Client: The target is a histone deacetylase from Actinomycetes, possibly a single domain of it: MASAGYVWYAAYGSNLFARRLDYYRRGGNPPGTPRTYPGFRDPTPPRASRPLTLPGTIYFAWESPVWTGGVAFYADRPEAEWPAGTAARGYLLTVQQFEDLLAQEMYRVPGTGPRLDLAELTRHGSTRLGDGRYETLLRVADAAGYPVLTITSPWQPETVRLSKPSPRYLAMLAAGLRESHAWCTAEILAYLAELPGVHGFWPREDLCTAIRNY

The starting binder is this nanobody: QVQLVESGGGMVQPGGSLRLSCAASGFTFSDYVMHWVRRAPGKGPEWVSTIDDVGDFKYYADSVKGRFTISRDNAKNTLYLQMNSLKPEDTALYYCAKNQGRNVFYRIKDLYWGQGTQVTVSS

A model of the two together, with the target as the first chain:
Amino acid sequence: MASAGYVWYAAYGSNLFARRLDYYRRGGNPPGTPRTYPGFRDPTPPRASRPLTLPGTIYFAWESPVWTGGVAFYADRPEAEWPAGTAARGYLLTVQQFEDLLAQEMYRVPGTGPRLDLAELTRHGSTRLGDGRYETLLRVADAAGYPVLTITSPWQPETVRLSKPSPRYLAMLAAGLRESHAWCTAEILAYLAELPGVHGFWPREDLCTAIRNY
Amino acid sequence: QVQLVESGGGMVQPGGSLRLSCAASGFTFSDYVMHWVRRAPGKGPEWVSTIDDVGDFKYYADSVKGRFTISRDNAKNTLYLQMNSLKPEDTALYYCAKNQGRNVFYRIKDLYWGQGTQVTVSS
């Protein structure tokens, strides 16, 4: 029934790459960024991790000061004709670690951010902690007695202004997909090319170049 | 040659139950994410459920959540769908489906589909 204080965090963006999650966990300043992460209150590594396939889709929107350009957001309702399969990486975290991740996603200090209401997530499948870009929580599945949660915006890809992701962000996604799913460049290209914010914004040749170098 | 053969369909009254099976061959079943998809008369395909390669992560469409259970037996190369509390709107041709490659694109149009088994729920 209820999880014993753990949740699966399903990462579909830069945290597909474990070293990026480690900045949220241990704190520090990723190379080439203006941001210093405070880290989790409990920096213990995730209890487990594994690749996941989520039934929704991702799109690229907003303007990231860290990455420049659009970043990924998950839509739990696939486009009308079919589920999209989103490549994700699950990390089994304590509830406290997940709350500290949430705080850091919104540039807040761990321990001062929102508290997770698992009962509400169980009843409603989602909860909105605020109107910010990473303040909507979705319960996308259950596994081995733990909920599978992801973090996204309250937006919809049909109404939000899409934004082209930067080459640097795409390279980070590619690195994460290679590490978590063992995908080759051709598989990564096929996955990314049709996504909202990439399709029609990135010529295929330029996209291939952006992801091939990693 | 990849084969997905569904069975277990039939006619049932509302509130009834059915268990669908999908026998898989021609590929290493335990390496693949597997799906159930259905097509109701006059409608396009509808995703029903997904299960990961080891059977730890199970995902359901909102319309079936709480009533349907996906499972797999990797030793027998078989995918299952237990359908309880069936409703007339569950009437459809139900297909077992797999990704065309281990790491290929996860869209319903890119899945390899079986032949389907008919489920009819009527009073």
């Amino acid at each position: 029934m209820a999880s014993a204080g753990y949740v699966w965090y399903a990462a579909y963006g830069s945290n597909l790459f474990a070293r990026r999650l480690d900045y949220y966990r241990r704190g520090g300043n990723p190379p080439g960024t203006p941001r210093t992460y405070p880290g989790f209150r409990d920096p213990t590594p995730p209890r487990a991790s594994r690749p996941l396939t989520l039934p929704g889709t991702i799109y690229f929107a907003w303007e990231s000061p860290v990455w420049t350009g659009g970043v990924a957001f998950y839509a739990d309702r696939p486009e009308a004709e079919w589920p999209a399969g989103t490549a994700a990486r699950g990390y089994l975290l304590t509830v406290q670690q997940f709350e500290d991740l949430l705080a850091q996603e919104m540039y807040r200090v761990p321990g001062t951010g929102p508290r997770l209401d698992l009962a509400e997530l169980t009843r409603h499948g989602s909860t909105r902690l605020g109107d910010g870009r990473y303040e909507t929580l979705l319960r996308v599945a259950d596994a081995a007695g733990y909920p599978v949660l992801t973090i996204t915006s309250p937006w919809q890809p049909e109404t939000v202004r899409l934004s082209k992701p930067s080459p640097r962000y795409l390279a980070m996604l590619a690195a994460g997909l290679r590490e978590s799913h063992a995908w080759c460049t051709a598989e990564i290209l096929a996955y990314l090319a049709e996504l909202p914010g990439v399709h029609g914004f990135w010529p295929r040749e330029d996209l291939c170049t952006a992801i091939r170098n990693y | 040659q990849v084969q997905l053969v569904e069975s277990g369909g039939g006619m049932v009254q509302p509130g009834g139950s059915l268990r669908l099976s999908c026998a898989a061959s021609g590929f290493t079943f335990s390496d693949y994410v597997m799906h159930w998809v259905r097509r109701a008369p006059g409608k396009g395909p509808e995703w029903v459920s997904t299960i990961d390669d080891v059977g730890d992560f199970k995902y359901y469409a909102d319309s079936v959540k709480g009533r349907f259970t996906i499972s797999r037996d990797n030793a027998k190369n078989t995918l299952y769908l237990q359908m309880n509390s069936l409703k007339p709107e569950d009437t459809a041709l139900y297909y077992c489906a797999k990704n065309q490659g281990r790491n290929v694109f996860y869209r319903i149009k890119d899945l390899y589909w079986g032949q389907g088994t008919q489920v009819t729920v009527s009073s």

Where does it sit?

Consultant: Numbering runs sequentially along each chain, not by an antibody scheme. The binder's CDR2 loop lies against target strands, with Asp52, Asp53 and Asp56 forming salt bridges to target Arg50. CDR3 meets the target loop from Trp82 to Gly85, along with Trp183 and the helix residue Tyr191. Every structure and outcome here comes from computational prediction, not laboratory measurement.

Client: Binder Tyr106, in CDR3, rests against target Gly85. Say what Y106Q does to the interaction.

Consultant: It loosens the predicted interaction, so the start remains the incumbent, our best design so far. The variant has no reliable pose, but polar glutamine may cover this loop less well than tyrosine.

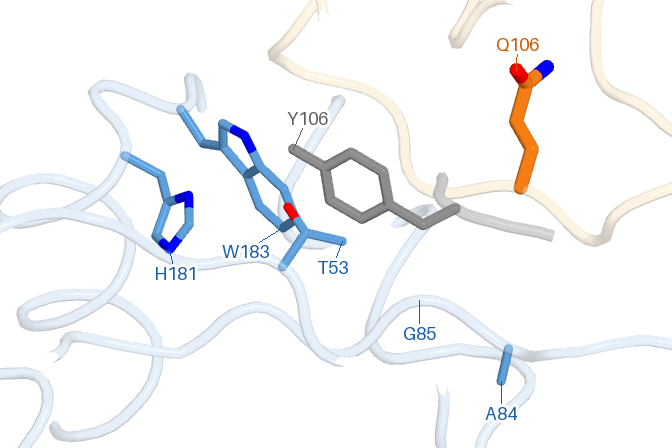
Y106Q is overlaid on the earlier pose near target Ala84, Gly85 and Trp183, with the old side chain gray, the new one orange and target residues blue. The close-ups each come from a single predicted structure, whose polar contacts are dashed; a bond that most other predictions lack is treated as absent in the text.

Client: Binder Tyr59, in CDR2, hydrogen-bonds to the backbone of target Thr53 and touches Leu54, Pro55 and Ala141. Would a Y59R variant lose grip?

Consultant: Yes, its grip is expected to loosen, and the edit is dropped. Its placement is uncertain, though a charged, flexible arginine plausibly suits this nonpolar patch poorly.

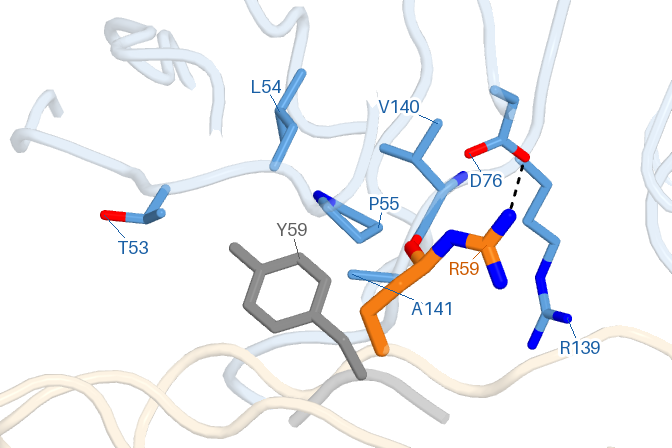
Y59R is shown beside target Thr53, Leu54, Pro55 and Ala141.

Client: Binder Phe57, also in CDR2, nestles among target Trp8, Arg50, Leu52, Ala143 and Val148. Rate F57D as positive, negative or null for affinity.

Consultant: Negative, by prediction, so Phe57 stays. No dependable pose emerges. Even with target Arg50 nearby, a small charged group probably cannot replace a ring covering mostly hydrophobic surface.

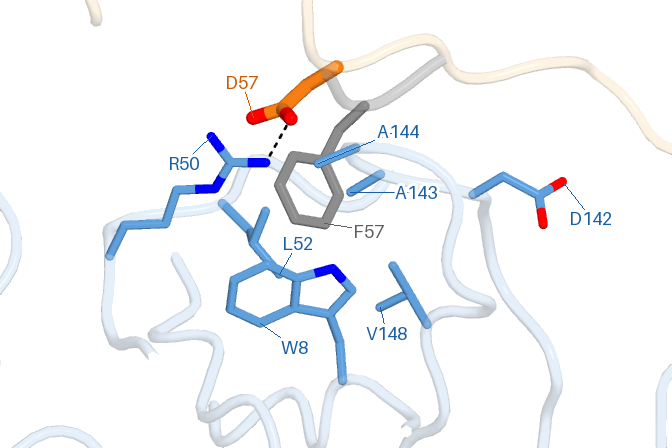
F57D is shown among target Trp8, Arg50, Leu52, Ala143 and Val148.

Client: Back to binder Tyr106, against target Gly85. Compared with the incumbent, does Y106M improve binding?

Consultant: No, modelled binding is on a par, and tyrosine is kept. Methionine lies along target Pro83, Ala84 and Gly85, with a backbone-to-backbone hydrogen bond to Ala84. Its flexible, nonpolar chain seems an adequate substitute here.

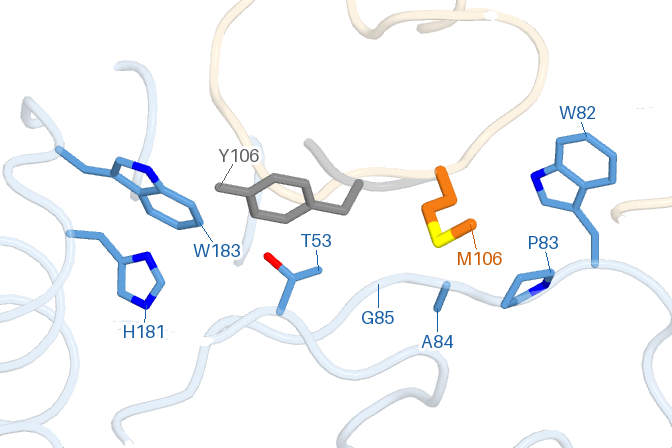
Y106M is shown with target Pro83, Ala84 and Gly85.

Client: Binder Lys58, in CDR2, only grazes target Ala141 and Asp142. What's K58N likely to do to binding?

Consultant: Likely nothing, the prediction says, so the incumbent stands. Asparagine brushes the same residues and target Val140. Some contacts shift elsewhere, but this side chain appears to contribute little.

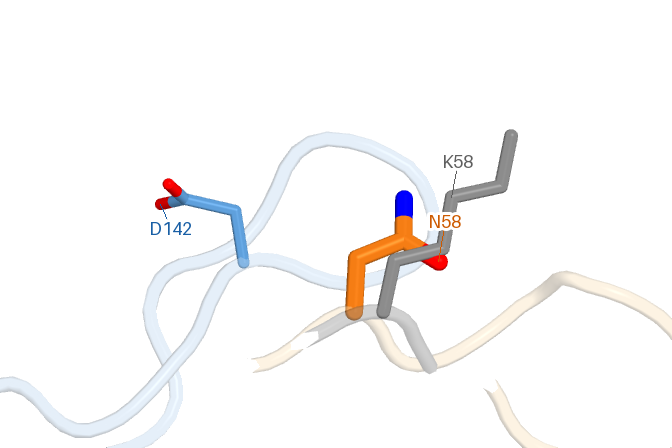
K58N is shown next to target Asp142.

Client: Y59H puts a different ring where binder Tyr59 meets target Thr53, Leu54, Pro55 and Ala141. Which direction does binding move?

Consultant: Downward, as computed, and Tyr59 stays. The new contacts are unclear. Histidine is smaller and more polar, so it may cover the patch inadequately despite being aromatic.

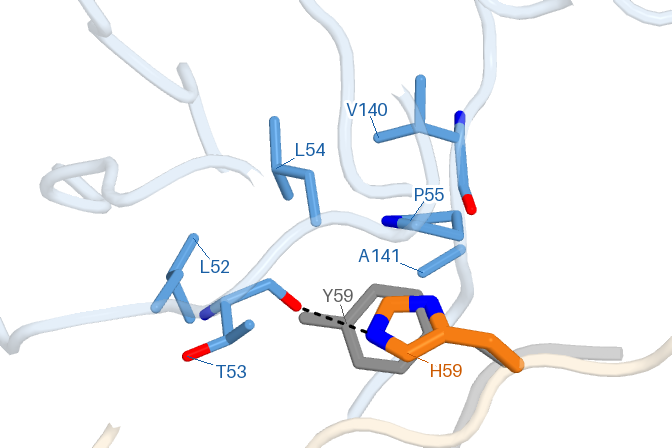
Y59H is shown with target Thr53, Leu54, Pro55 and Ala141.

Client: Binder Phe105, in CDR3, leans on target Tyr191. Say what F105P does to the interaction.

Consultant: It tightens the modelled interaction, and this variant becomes the incumbent. Proline still touches Tyr191, while binder Tyr106 gains a backbone hydrogen bond to target Ala84. Binder Trp47 trades target Pro83 for Pro78, and binder Ile108 leaves target Trp82. Those same shifts accompany K58N without benefit, so they hardly explain the gain. Proline restricts the backbone and may hold CDR3 in a suitable shape.

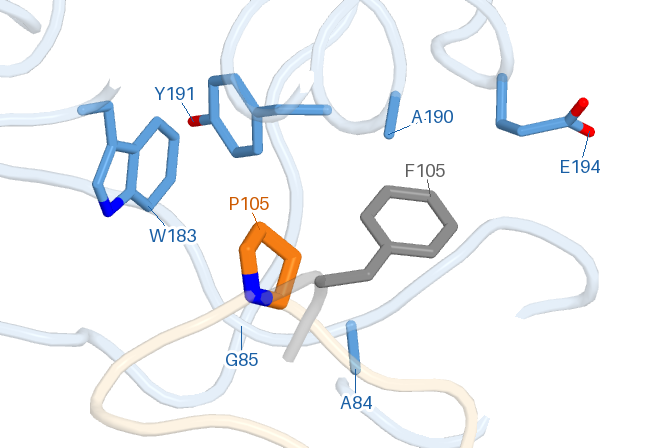
F105P is shown near target Gly85, Trp183 and Tyr191.

Client: In this incumbent, CDR3 residue Arg107 hydrogen-bonds to the backbone of target Glu81, touches Pro83 and forms a salt bridge with Glu194. Would an R107N variant lose grip?

Consultant: Yes, its predicted grip loosens greatly, so Arg107 is retained. There is no trustworthy pose, but short, neutral asparagine presumably lacks the reach and charge for this acidic neighborhood.

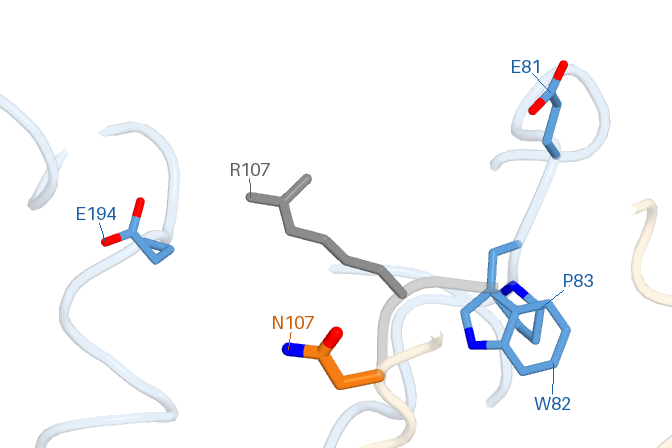
R107N is shown with target Glu81, Trp82, Pro83 and Glu194.

Client: Binder Pro105 now sits against target Tyr191. How would you rate P105Y for affinity?

Consultant: Negative, according to the prediction, and proline stays. Tyrosine finds no lasting contact with the target. Both aromatics trail proline here, suggesting that loop shape matters more than side-chain area.

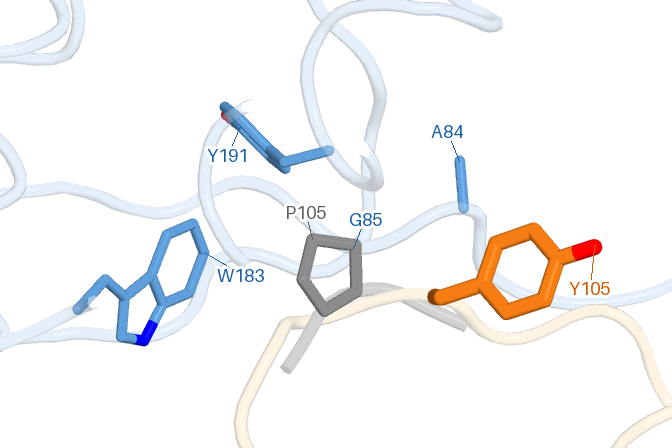
P105Y is shown near target Ala84, Gly85, Trp183 and Tyr191.

Client: Binder Tyr59 now contacts target Leu54, Pro55, Val140 and Ala141. Does Y59M bind better than the incumbent?

Consultant: No, computed binding declines sharply, and the edit is discarded. The variant cannot be placed with confidence. Since methionine falls short alongside arginine and histidine, the patch may need a broad, largely nonpolar ring, beyond hydrophobicity alone.

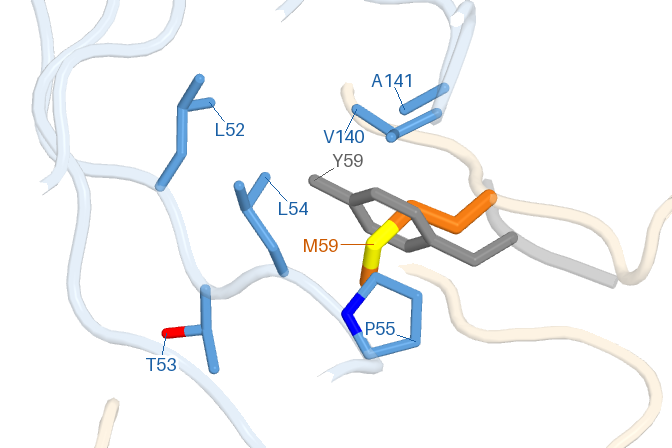
Y59M is shown beside target Leu54, Pro55, Val140 and Ala141.

Client: Take binder Arg107 again, with its contacts to target Glu81, Pro83 and Glu194. What's R107D likely to do to binding?

Consultant: It is predicted to diminish it severely, leaving the incumbent unchanged. No clear pose results. Aspartate could repel the glutamates, but neutral asparagine also costs a great deal, so losing arginine may be the main problem.

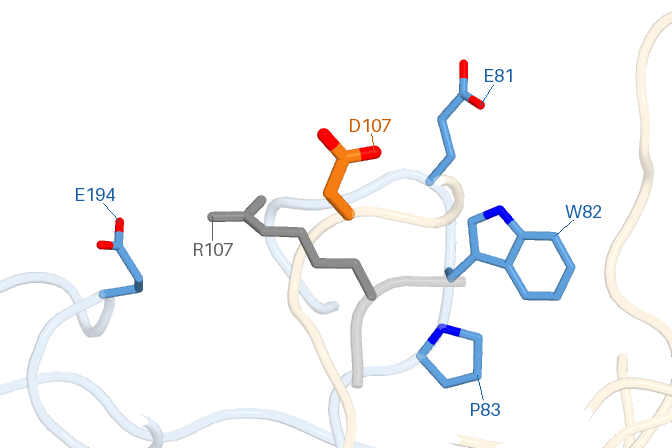
R107D is shown among target Glu81, Trp82, Pro83 and Glu194.

Client: Binder Val54, in CDR2, makes only glancing contact with target Arg50. Which direction does binding move with V54D?

Consultant: Upward, in the prediction, so V54D joins F105P in the incumbent. Asp54 forms a salt bridge with Arg50. Turning a marginal contact into a charge pair probably accounts for the gain.

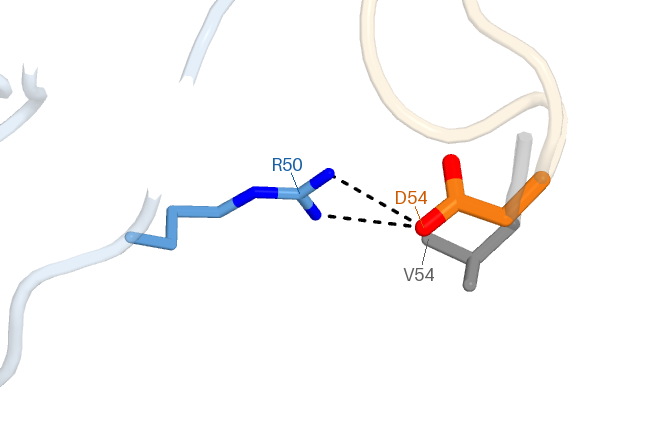
V54D is shown with target Arg50.

Client: Binder Val33, in CDR1, scarcely reaches target Thr53. Say what V33D does to the interaction.

Consultant: It tightens the computed interaction and is carried forward too. Aspartate also just skims Thr53, so the contacts don't explain the improvement.

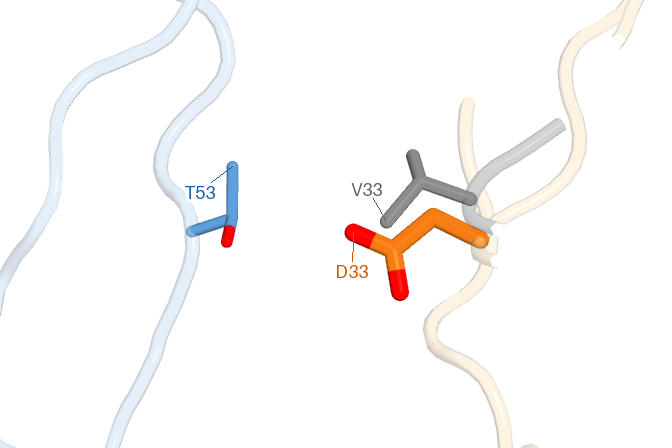
V33D is shown near target Thr53.

Client: Binder Tyr106 now lies against target Ala84 and Gly85, with a backbone hydrogen bond to Ala84. Would a Y106F variant lose grip?

Consultant: Yes, a much looser grip is predicted, and tyrosine stays. Phenylalanine keeps only the Gly85 contact. Binder Val104 loses target Trp183 and Tyr191, while binder Pro105 moves from target Pro83 to Gly85 and Trp183. Removing the hydroxyl may reseat the loop, although methionine manages without one in the starting design.

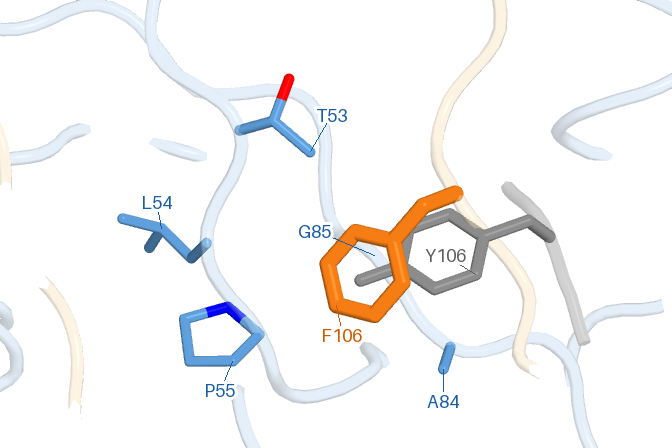
Y106F is shown near target Thr53, Ala84 and Gly85, with the old binder overlaid on the new pose.

Client: Y106H replaces that same binder tyrosine beside target Ala84 and Gly85. Is it positive, negative or null for affinity?

Consultant: Strongly negative, as modelled, so the incumbent holds. Histidine keeps the backbone bond to Ala84 but loses the packing. Binder Pro105 shifts as it does with phenylalanine, binder Val104 gains target Glu187, and binder Arg107 lets go of target Glu81 and Pro83. Position 106 seems to influence how its neighbors sit.

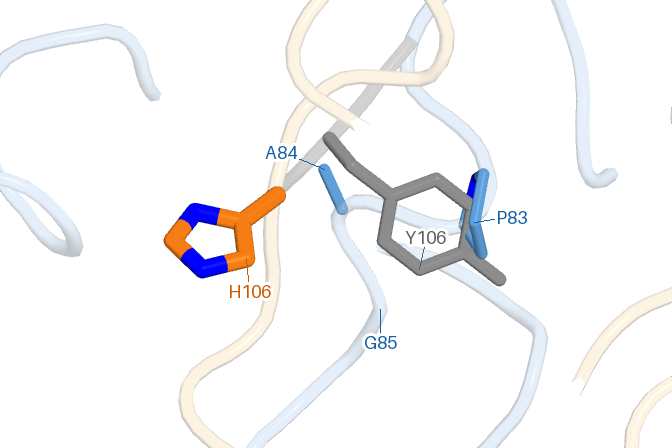
Y106H is shown with target Pro83, Ala84 and Gly85.

Client: Which design is best overall?

Consultant: V33D/V54D/F105P, which has a confidently modelled interface and is predicted to bind far better than the start: QVQLVESGGGMVQPGGSLRLSCAASGFTFSDYDMHWVRRAPGKGPEWVSTIDDDGDFKYYADSVKGRFTISRDNAKNTLYLQMNSLKPEDTALYYCAKNQGRNVPYRIKDLYWGQGTQVTVSS

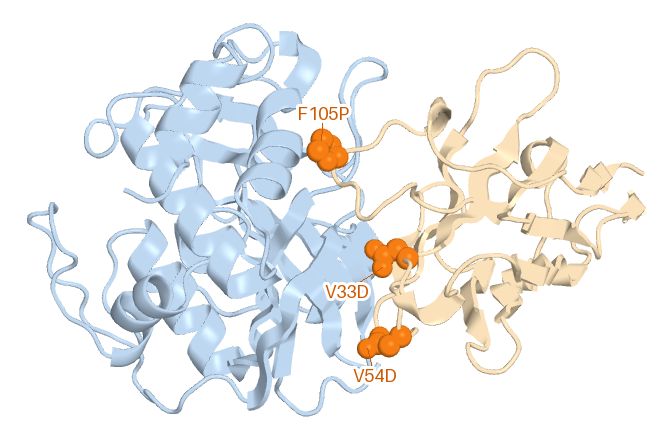
The final complex is shown with the target pale blue, the binder pale orange and the V33D/V54D/F105P side chains as orange spheres.

Client: So what does this target want from a binder?

Consultant: In CDR2, the predictions favor aspartates at 52, 54 and 56 around target Arg50, with Phe57 and Tyr59 covering the adjacent hydrophobic surface. They also favor aspartate at binder position 33, for unclear reasons.

In CDR3, they favor proline at 105 against target Pro83 and Tyr191, with binder Val104 alongside on target Trp183. Binder Tyr106 lies along target Ala84 and Gly85, and the long, positive Arg107 reaches target Glu81 and Pro83, though its Glu194 salt bridge is absent from the final model.

On the binder, they argue against aspartate at 57; arginine, histidine or methionine at 59; phenylalanine or tyrosine at 105; and asparagine or aspartate at 107. At 106, glutamine, phenylalanine and histidine all fall behind, while methionine draws level in the starting design, so resemblance to tyrosine is a poor guide there.